The starting design is an antibody Fv modelled against a largely helical patch of the (p)ppGpp synthetase from Orientia tsutsugamushi. Its heavy chain (HC) covers most of the site, and its light chain (LC) sits by the N-terminus of the target sequence. All structures and effects here come from computation, not experiment.

Target sequence: MNQDKVELLLIKLLDRLNNIKTIFIKPAKRRQEIILETQQEFIPLAEYLKLPKIAIELNKYCELYAT

Starting design: VH: EVQLVESGGGLVQPGGSLRLSCAASGFIFGYYNMNWVRQAPGKGLEWVGEIKRKKDSYTTHYAESVKGRFTISRDDSKNSLYLQMNSLKTEDTAVYYCARALKIRIKGTLYRLDVDPWGQGTTVTVSS VL: DIVMTQTPLSLSVTPGQPASISCKSSQSLVDDNGDSVLNWVLQKPGQSPQRLIYEASNRDSGVPDRFSGSGSGTDFTLKISRVEAEDVGVYYCMQFLDPLTFGQGTKLEIK

Structure prediction before any mutation:
Amino acid sequence: MNQDKVELLLIKLLDRLNNIKTIFIKPAKRRQEIILETQQEFIPLAEYLKLPKIAIELNKYCELYAT
Amino acid sequence: EVQLVESGGGLVQPGGSLRLSCAASGFIFGYYNMNWVRQAPGKGLEWVGEIKRKKDSYTTHYAESVKGRFTISRDDSKNSLYLQMNSLKTEDTAVYYCARALKIRIKGTLYRLDVDPWGQGTTVTVSS
Amino acid sequence: DIVMTQTPLSLSVTPGQPASISCKSSQSLVDDNGDSVLNWVLQKPGQSPQRLIYEASNRDSGVPDRFSGSGSGTDFTLKISRVEAEDVGVYYCMQFLDPLTFGQGTKLEIK
């Protein structure tokens, strides 16, 4: 993965991290979609990019808003 | 740190059976597709098969040389990948490696993230 | 399945001289992002394979800059600008578009 692609994926990861903090304002169906996508796509991306603190934080918000 | 550890290799007679295991640690195992790759003595690398993650329904695919004889399974609660080998042939003699792979989809775009790391391998010898 | 063809299968090189390995695929390895899903791995004697180059041209962490990868589509090249004794082993190209397949390997020896 070249440098431009890594930077693009990092931006997408950080955007998701910022946005997941406020998903409680979304309709319940949309919240569940965002949580599932975060767990299945963004958390593994954070692990791949060697950013374990971001992966942990994303998971924290997924668990918080799943209830 | 990401680790994959293969085990269960040994000596078995033609027609016999053997079950290999791959223990994963340092990552969320359930989010990854998993592969088996083998290398016969003095030969190159050969893909054996894959099992997809739960999101993709654990679908399996096999190389023609092993189809119908080998079964790949996984237990995400134990962070473990398995290869059940039946009707073994001398041609199945090899070092067997497990490897993870990741495909993610963001805004409709599929990203194929590479196959790394490899385990150290476990040796299967099929001989009379 | 995508067939990967490497040439040469064996290469004997005087230390300090360049080396070049070709890999050709039976179909394009360019994904929807324009990335080539092609890696180069090295298996040193008695070791497991280790990644050298990912996505055709990117050196993995710790790989010396004398290694370079190039190519796109179906034609790929790994170059070593000055071969050293530690570079001996078998070099494989591999693709992970689907399913995972490998070239036959190129054995590099020191002359």

Numbering runs sequentially along each chain, and residues without an HC or LC label belong to the target. CDR-H1 lies against Ile43, Pro44 and Glu47, while CDR-H2 forms salt bridges with Glu41. CDR-H3 spreads over a mostly hydrophobic surface that includes Leu9, Phe42, Leu45 and Tyr48. Acidic LC residues meet Lys5. This design is the first incumbent, the running best on which each trial is built and against which it is judged.

Trial 1 puts threonine in place of HC Ile28, which rests against Glu47, and alanine in place of HC Asp114, which grazes Tyr48. Predicted affinity rises, and both mutations join the incumbent. The threonine hydrogen-bonds to Glu47, while the alanine still only brushes Tyr48. A hydroxyl plausibly suits a carboxylate better than a hydrocarbon does, but neither mutation can take the credit alone.

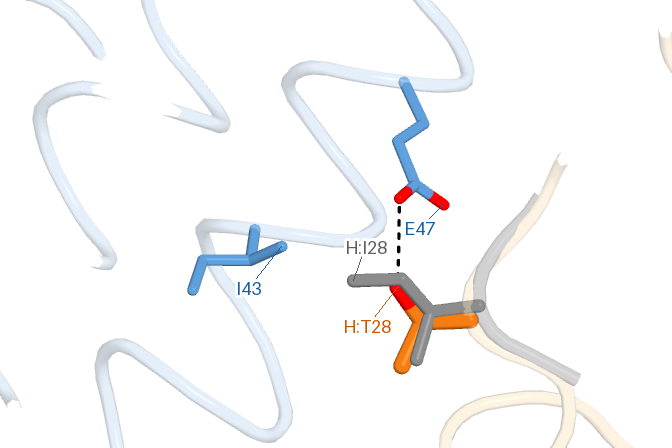
Threonine in place of HC Ile28 near Ile43 and Glu47, with the old side chain gray, the new one orange and target residues blue. Only one of the repeated predictions is pictured each time, with dashes for its possible hydrogen bonds; the text goes by what most predictions agree on, which may be fewer bonds.

Trial 2 has asparagine in place of HC Tyr31, which covers Gln39, Ile43 and Pro44, and phenylalanine in place of HC Leu102, which touches Pro44 and Tyr48. Predicted affinity holds level, so the incumbent stays. The asparagine keeps only Pro44, the phenylalanine adds Leu45, and HC Thr28 and HC Tyr32 lose hydrogen bonds to Glu47. Gains and losses may cancel.

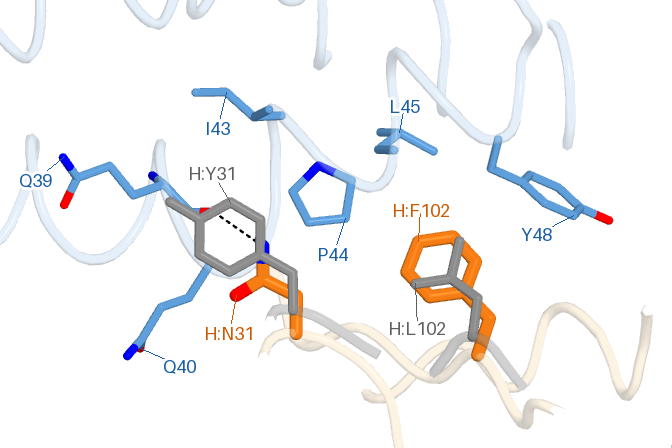
Asparagine in place of HC Tyr31 and phenylalanine in place of HC Leu102, with Gln39, Ile43, Pro44, Leu45 and Tyr48.

Trial 3 sets lysine in place of HC Ile104, a CDR-H3 residue lying against Glu41 and Leu45. The variant is predicted to bind far more weakly and is dropped. Its docking is too uncertain for contacts to be read. A likely explanation is that a charge is costly to bury beside Leu45, even with a glutamate nearby.

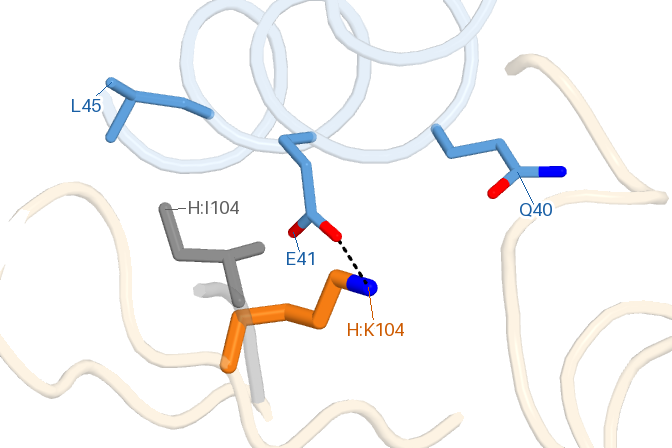
Lysine in place of HC Ile104, with Gln40, Glu41 and Leu45.

In trial 4, histidine stands in place of LC Asn58, which leans on Asn2 from CDR-L2. There is no clear change in predicted affinity, and the incumbent remains. Histidine keeps the contact and adds a hydrogen bond to the Asn2 backbone, which may be worth little on a terminal loop where water competes.

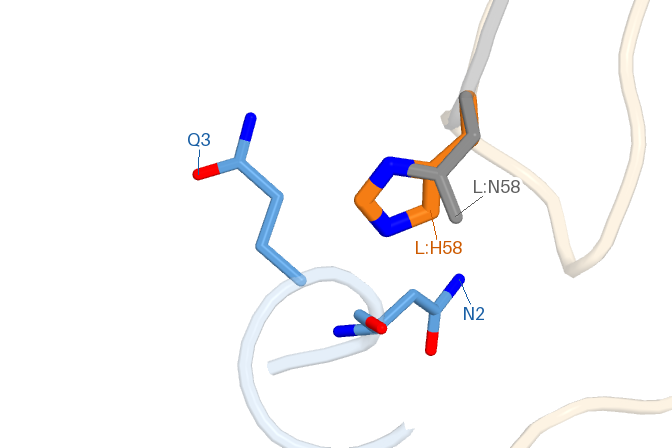
Histidine in place of LC Asn58, beside Asn2 and Gln3.

Trial 5 puts glycine in place of HC Lys107, whose positive charge in CDR-H3 lies close to that of Lys12. This design is predicted to bind more tightly and becomes the incumbent. Glycine makes only a glancing contact with Glu37, so the gain probably comes from removing repulsion, though extra backbone freedom could also help.

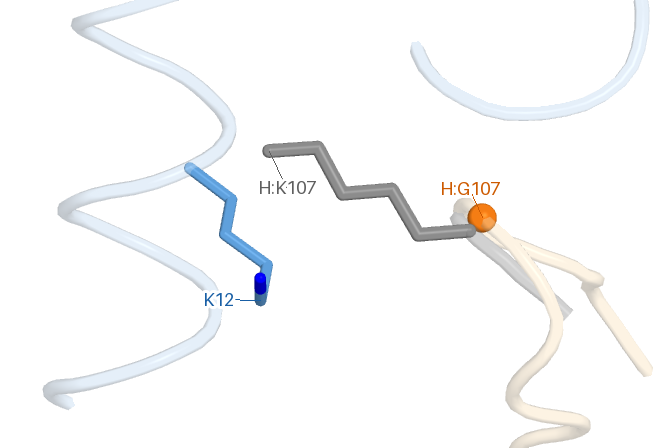
Glycine in place of HC Lys107, with Lys12.

Trial 6 combines histidine in place of HC Lys55, which touches Gln40 and pairs with Glu41, and isoleucine in place of LC Glu55, which pairs with Lys5. Predicted binding is about the same, and neither is kept. Histidine lies against Gln40 and hydrogen-bonds to it, while isoleucine meets Met1. These contacts may offset the lost salt bridges.

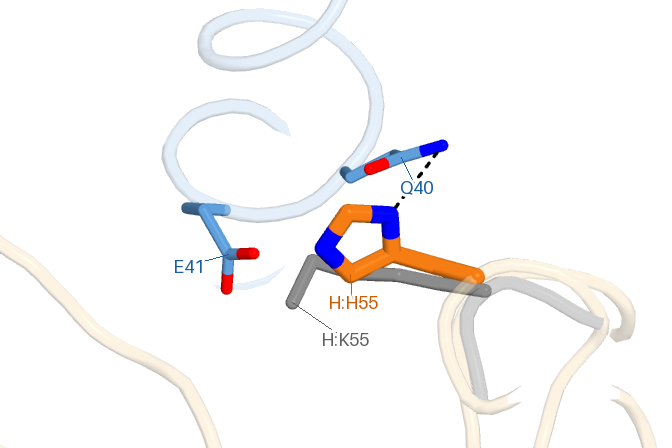
Histidine in place of HC Lys55, with Gln40 and Glu41.

Trial 7 brings tyrosine in place of HC Phe27, which skims Glu47, and glutamate in place of HC Thr28, which hydrogen-bonds to Glu47 through backbone and side chain. Predicted affinity hardly moves, leaving the incumbent as it is. Both new residues only brush Glu47. The threonine's bonds therefore seem dispensable, at least alongside this tyrosine.

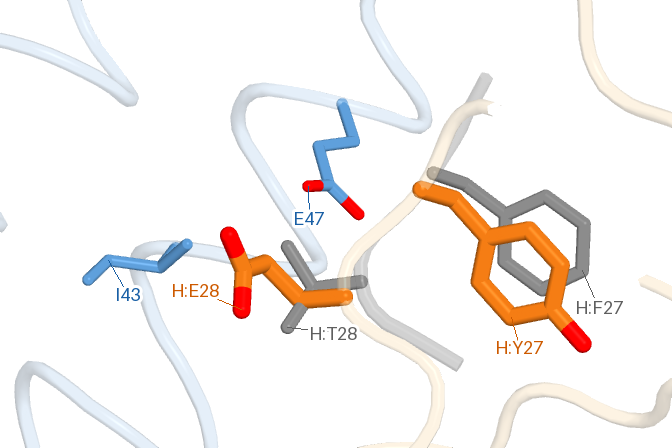
Tyrosine in place of HC Phe27 and glutamate in place of HC Thr28, near Ile43 and Glu47.

Trial 8 uses leucine in place of HC Ile104, which contacts Glu41 and Leu45, and valine in place of HC Ile106, which contacts Phe42. The variant is predicted to bind about as well and is not adopted. Those contacts persist, leucine adds Pro44 as HC Leu102 loses it, and valine reaches Leu9 and Lys12. This surface appears to tolerate different aliphatic shapes.

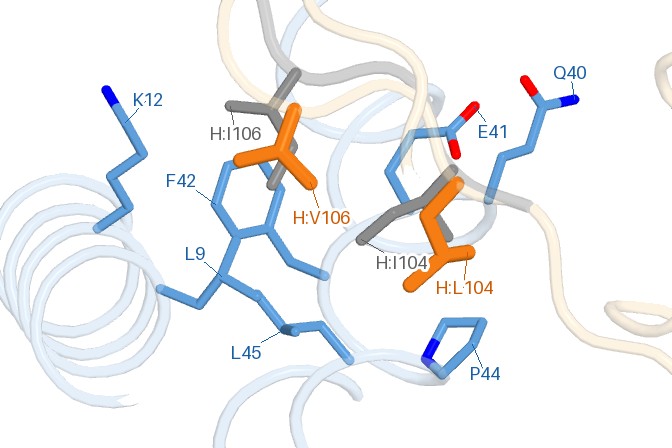
Leucine in place of HC Ile104 and valine in place of HC Ile106, with Leu9, Lys12, Glu41, Phe42, Pro44 and Leu45.

Trial 9 tests glutamine in place of LC Asn58, the neighbour of Asn2. Predicted affinity is steady, and asparagine stays. The longer amide touches Met1 as well as Asn2, contact that is perhaps too peripheral to matter.

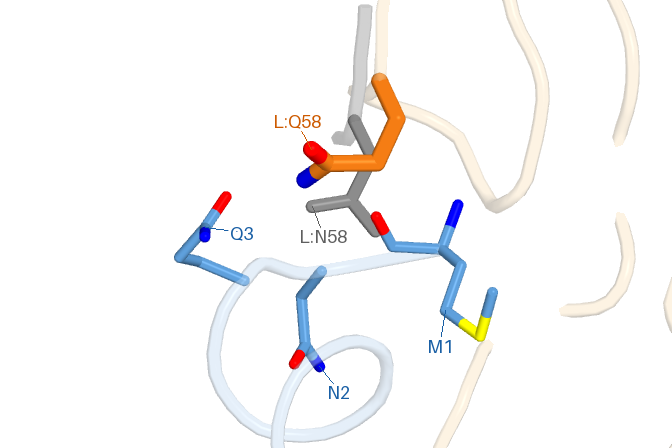
Glutamine in place of LC Asn58, with Met1, Asn2 and Gln3.

Trial 10 puts serine in place of the same LC Asn58, still resting on Asn2. The incumbent stands, since predicted binding is essentially unchanged. Serine trades that contact for a hydrogen bond to the Met1 backbone, suggesting that several polar side chains serve equally here.

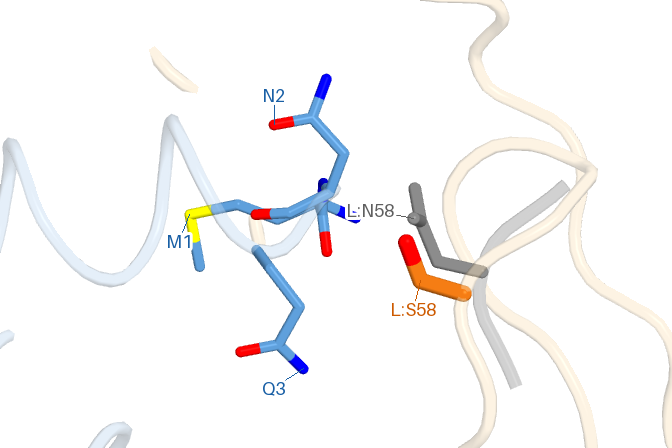
Serine in place of LC Asn58, with Met1, Asn2 and Gln3.

Trial 11 has methionine in place of LC Glu55, the CDR-L2 residue salt-bridged to Lys5. Predicted affinity stays roughly where it is, and glutamate is retained. Methionine merely grazes Asn2. The bridge seems expendable in this incumbent, possibly because other acidic LC residues lie near Lys5.

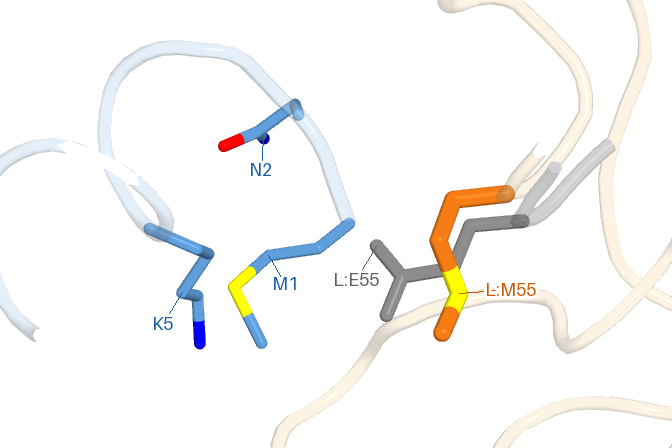
Methionine in place of LC Glu55, with Met1, Asn2 and Lys5.

Trial 12 sets asparagine in place of HC Leu113, which nestles against Met1, Leu9 and Tyr48 and hydrogen-bonds to Tyr48 through its backbone. Predicted affinity falls, so leucine stays. Asparagine touches and hydrogen-bonds to Tyr48 but gives up Met1 and Leu9. Losing that hydrophobic cover probably outweighs the extra packing gained by HC Ile104 and HC Ile106.

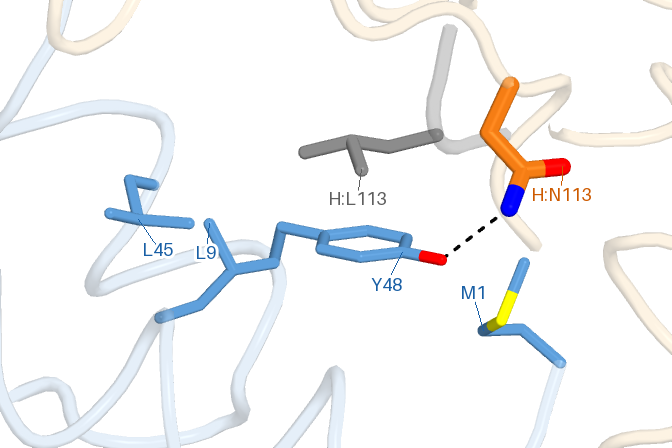
Asparagine in place of HC Leu113, among Met1, Leu9, Leu45 and Tyr48.

Trial 13 pairs serine in place of HC Arg105, whose backbone hydrogen-bonds to Glu41, with lysine in place of HC Tyr111, which lies across Lys5 and Leu9. The pair is predicted to bind more weakly and is set aside. Serine preserves the backbone bond, but lysine scarcely reaches Leu9, and LC Glu55 loses its bridge to Lys5. Exchanging an aromatic ring for a positive charge near Lys5 is the likelier cause, although the mutations are not separated.

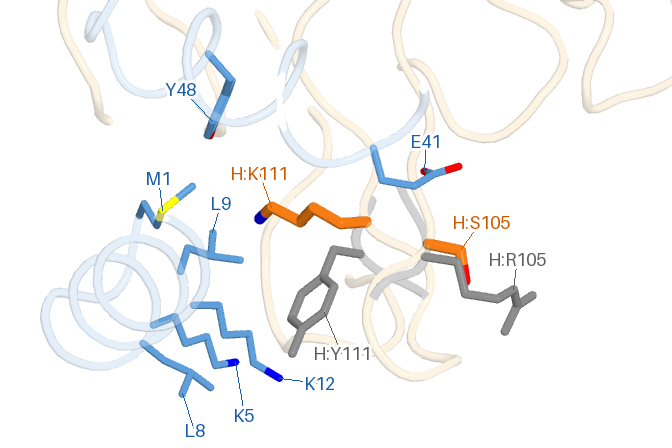
Serine in place of HC Arg105 and lysine in place of HC Tyr111, with Lys5, Leu8, Leu9, Lys12 and Glu41.

Trial 14 puts proline in place of HC Arg112, a CDR-H3 residue with no consistent target contact. Predicted affinity rises, and the proline is carried forward. It only skims Lys5. Elsewhere, the HC Gly107 backbone gains a hydrogen bond to Glu37, HC Tyr31 shifts from Gln39 to Glu47, and HC Tyr32 and HC Leu102 leave Pro44. The contacts offer no clear explanation, but proline may brace the loop, and shedding a positive charge near Lys5 may help.

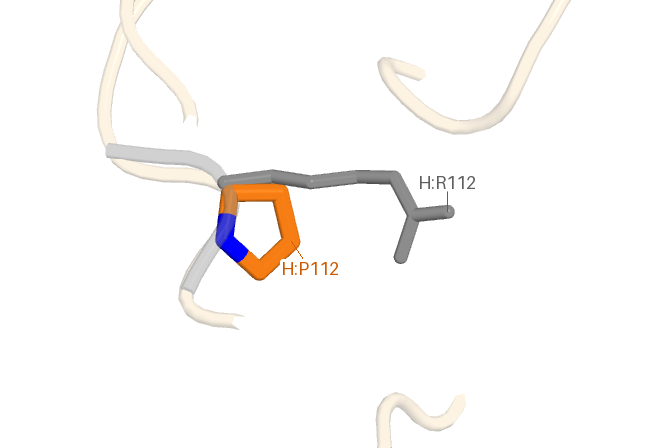
Proline in place of HC Arg112, with no target residue close enough to be drawn.

Trial 15 has leucine in place of LC Glu55, which now both lies against Lys5 and forms a salt bridge with it. Predicted affinity falls sharply, and the incumbent keeps glutamate. Leucine still touches Lys5 but cannot pair with its charge. Lost charge alone is an incomplete explanation, since methionine was tolerated here, as was isoleucine with a second mutation. The bridge may matter more with HC Pro112 present, or leucine's shape may fit poorly.

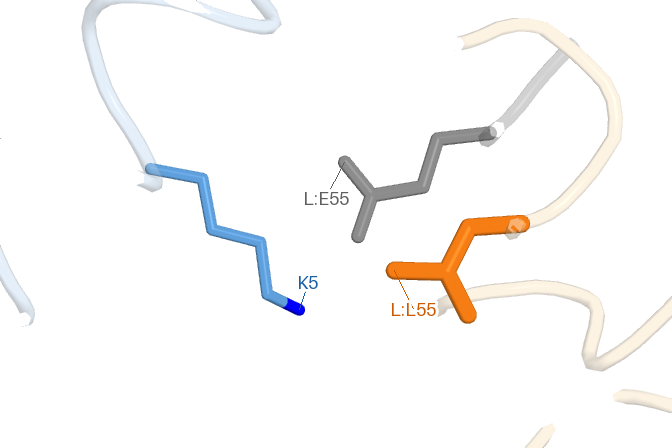
Leucine in place of LC Glu55, beside Lys5.

Trial 16 combines leucine in place of HC Arg53, which bonds to the Gln40 backbone and pairs with Glu41, and aspartate in place of LC Asn58, next to Asn2. The result is predicted to bind more weakly, and neither mutation is kept. Leucine finds no lasting contact, and HC Lys55 and HC Ile104 stop packing against Glu41. Aspartate touches Met1 and Asn2 and hydrogen-bonds to their backbones. Given the earlier tolerance at LC position 58, the missing arginine is the more probable cause.

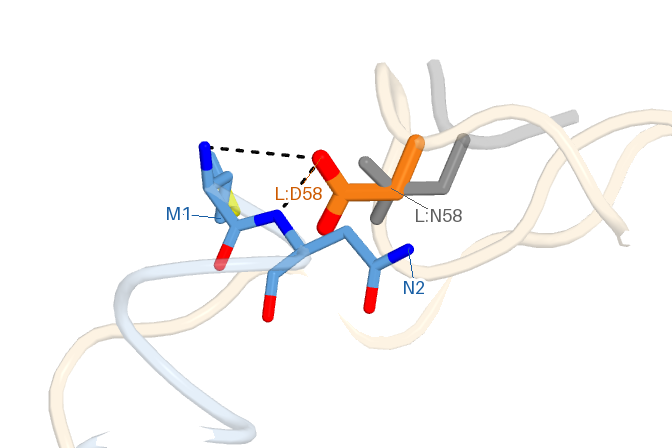
Aspartate in place of LC Asn58, with Met1 and Asn2.

The best design of the series is the incumbent from trial 14, carrying HC Thr28, HC Gly107, HC Pro112 and HC Ala114. It is predicted to bind far more tightly than the start, with moderate confidence in the modelled interface.

Final design: VH: EVQLVESGGGLVQPGGSLRLSCAASGFTFGYYNMNWVRQAPGKGLEWVGEIKRKKDSYTTHYAESVKGRFTISRDDSKNSLYLQMNSLKTEDTAVYYCARALKIRIGGTLYPLAVDPWGQGTTVTVSS VL: DIVMTQTPLSLSVTPGQPASISCKSSQSLVDDNGDSVLNWVLQKPGQSPQRLIYEASNRDSGVPDRFSGSGSGTDFTLKISRVEAEDVGVYYCMQFLDPLTFGQGTKLEIK

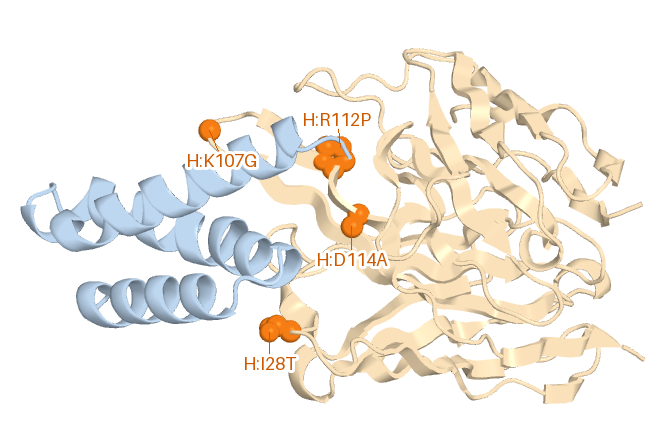
The whole final complex, with the target pale blue, the binder pale orange and side chains that differ from the start as orange spheres.

For this target, the predictions favor a hydrophobic CDR-H3 centre: aliphatic side chains at HC positions 104 and 106 over Leu45 and Phe42, leucine at HC 113 by Tyr48, and probably an aromatic ring at HC 111 across Lys5 and Leu9. They favor complementary charges on either side, with HC Arg53 facing Glu41, and LC Asp31, LC Asp35 and LC Glu55 around Lys5. They also prefer glycine at HC 107 and proline at HC 112 to basic residues, and support HC Thr28 with HC Ala114 as a pair. LC position 58 accepts varied polar residues without benefit. The choices to avoid, by these predictions, are lysine at HC 104, a small polar residue at HC 113, positive charge near Lys5 or Lys12, and leucine at LC 55, at least when HC Pro112 is present.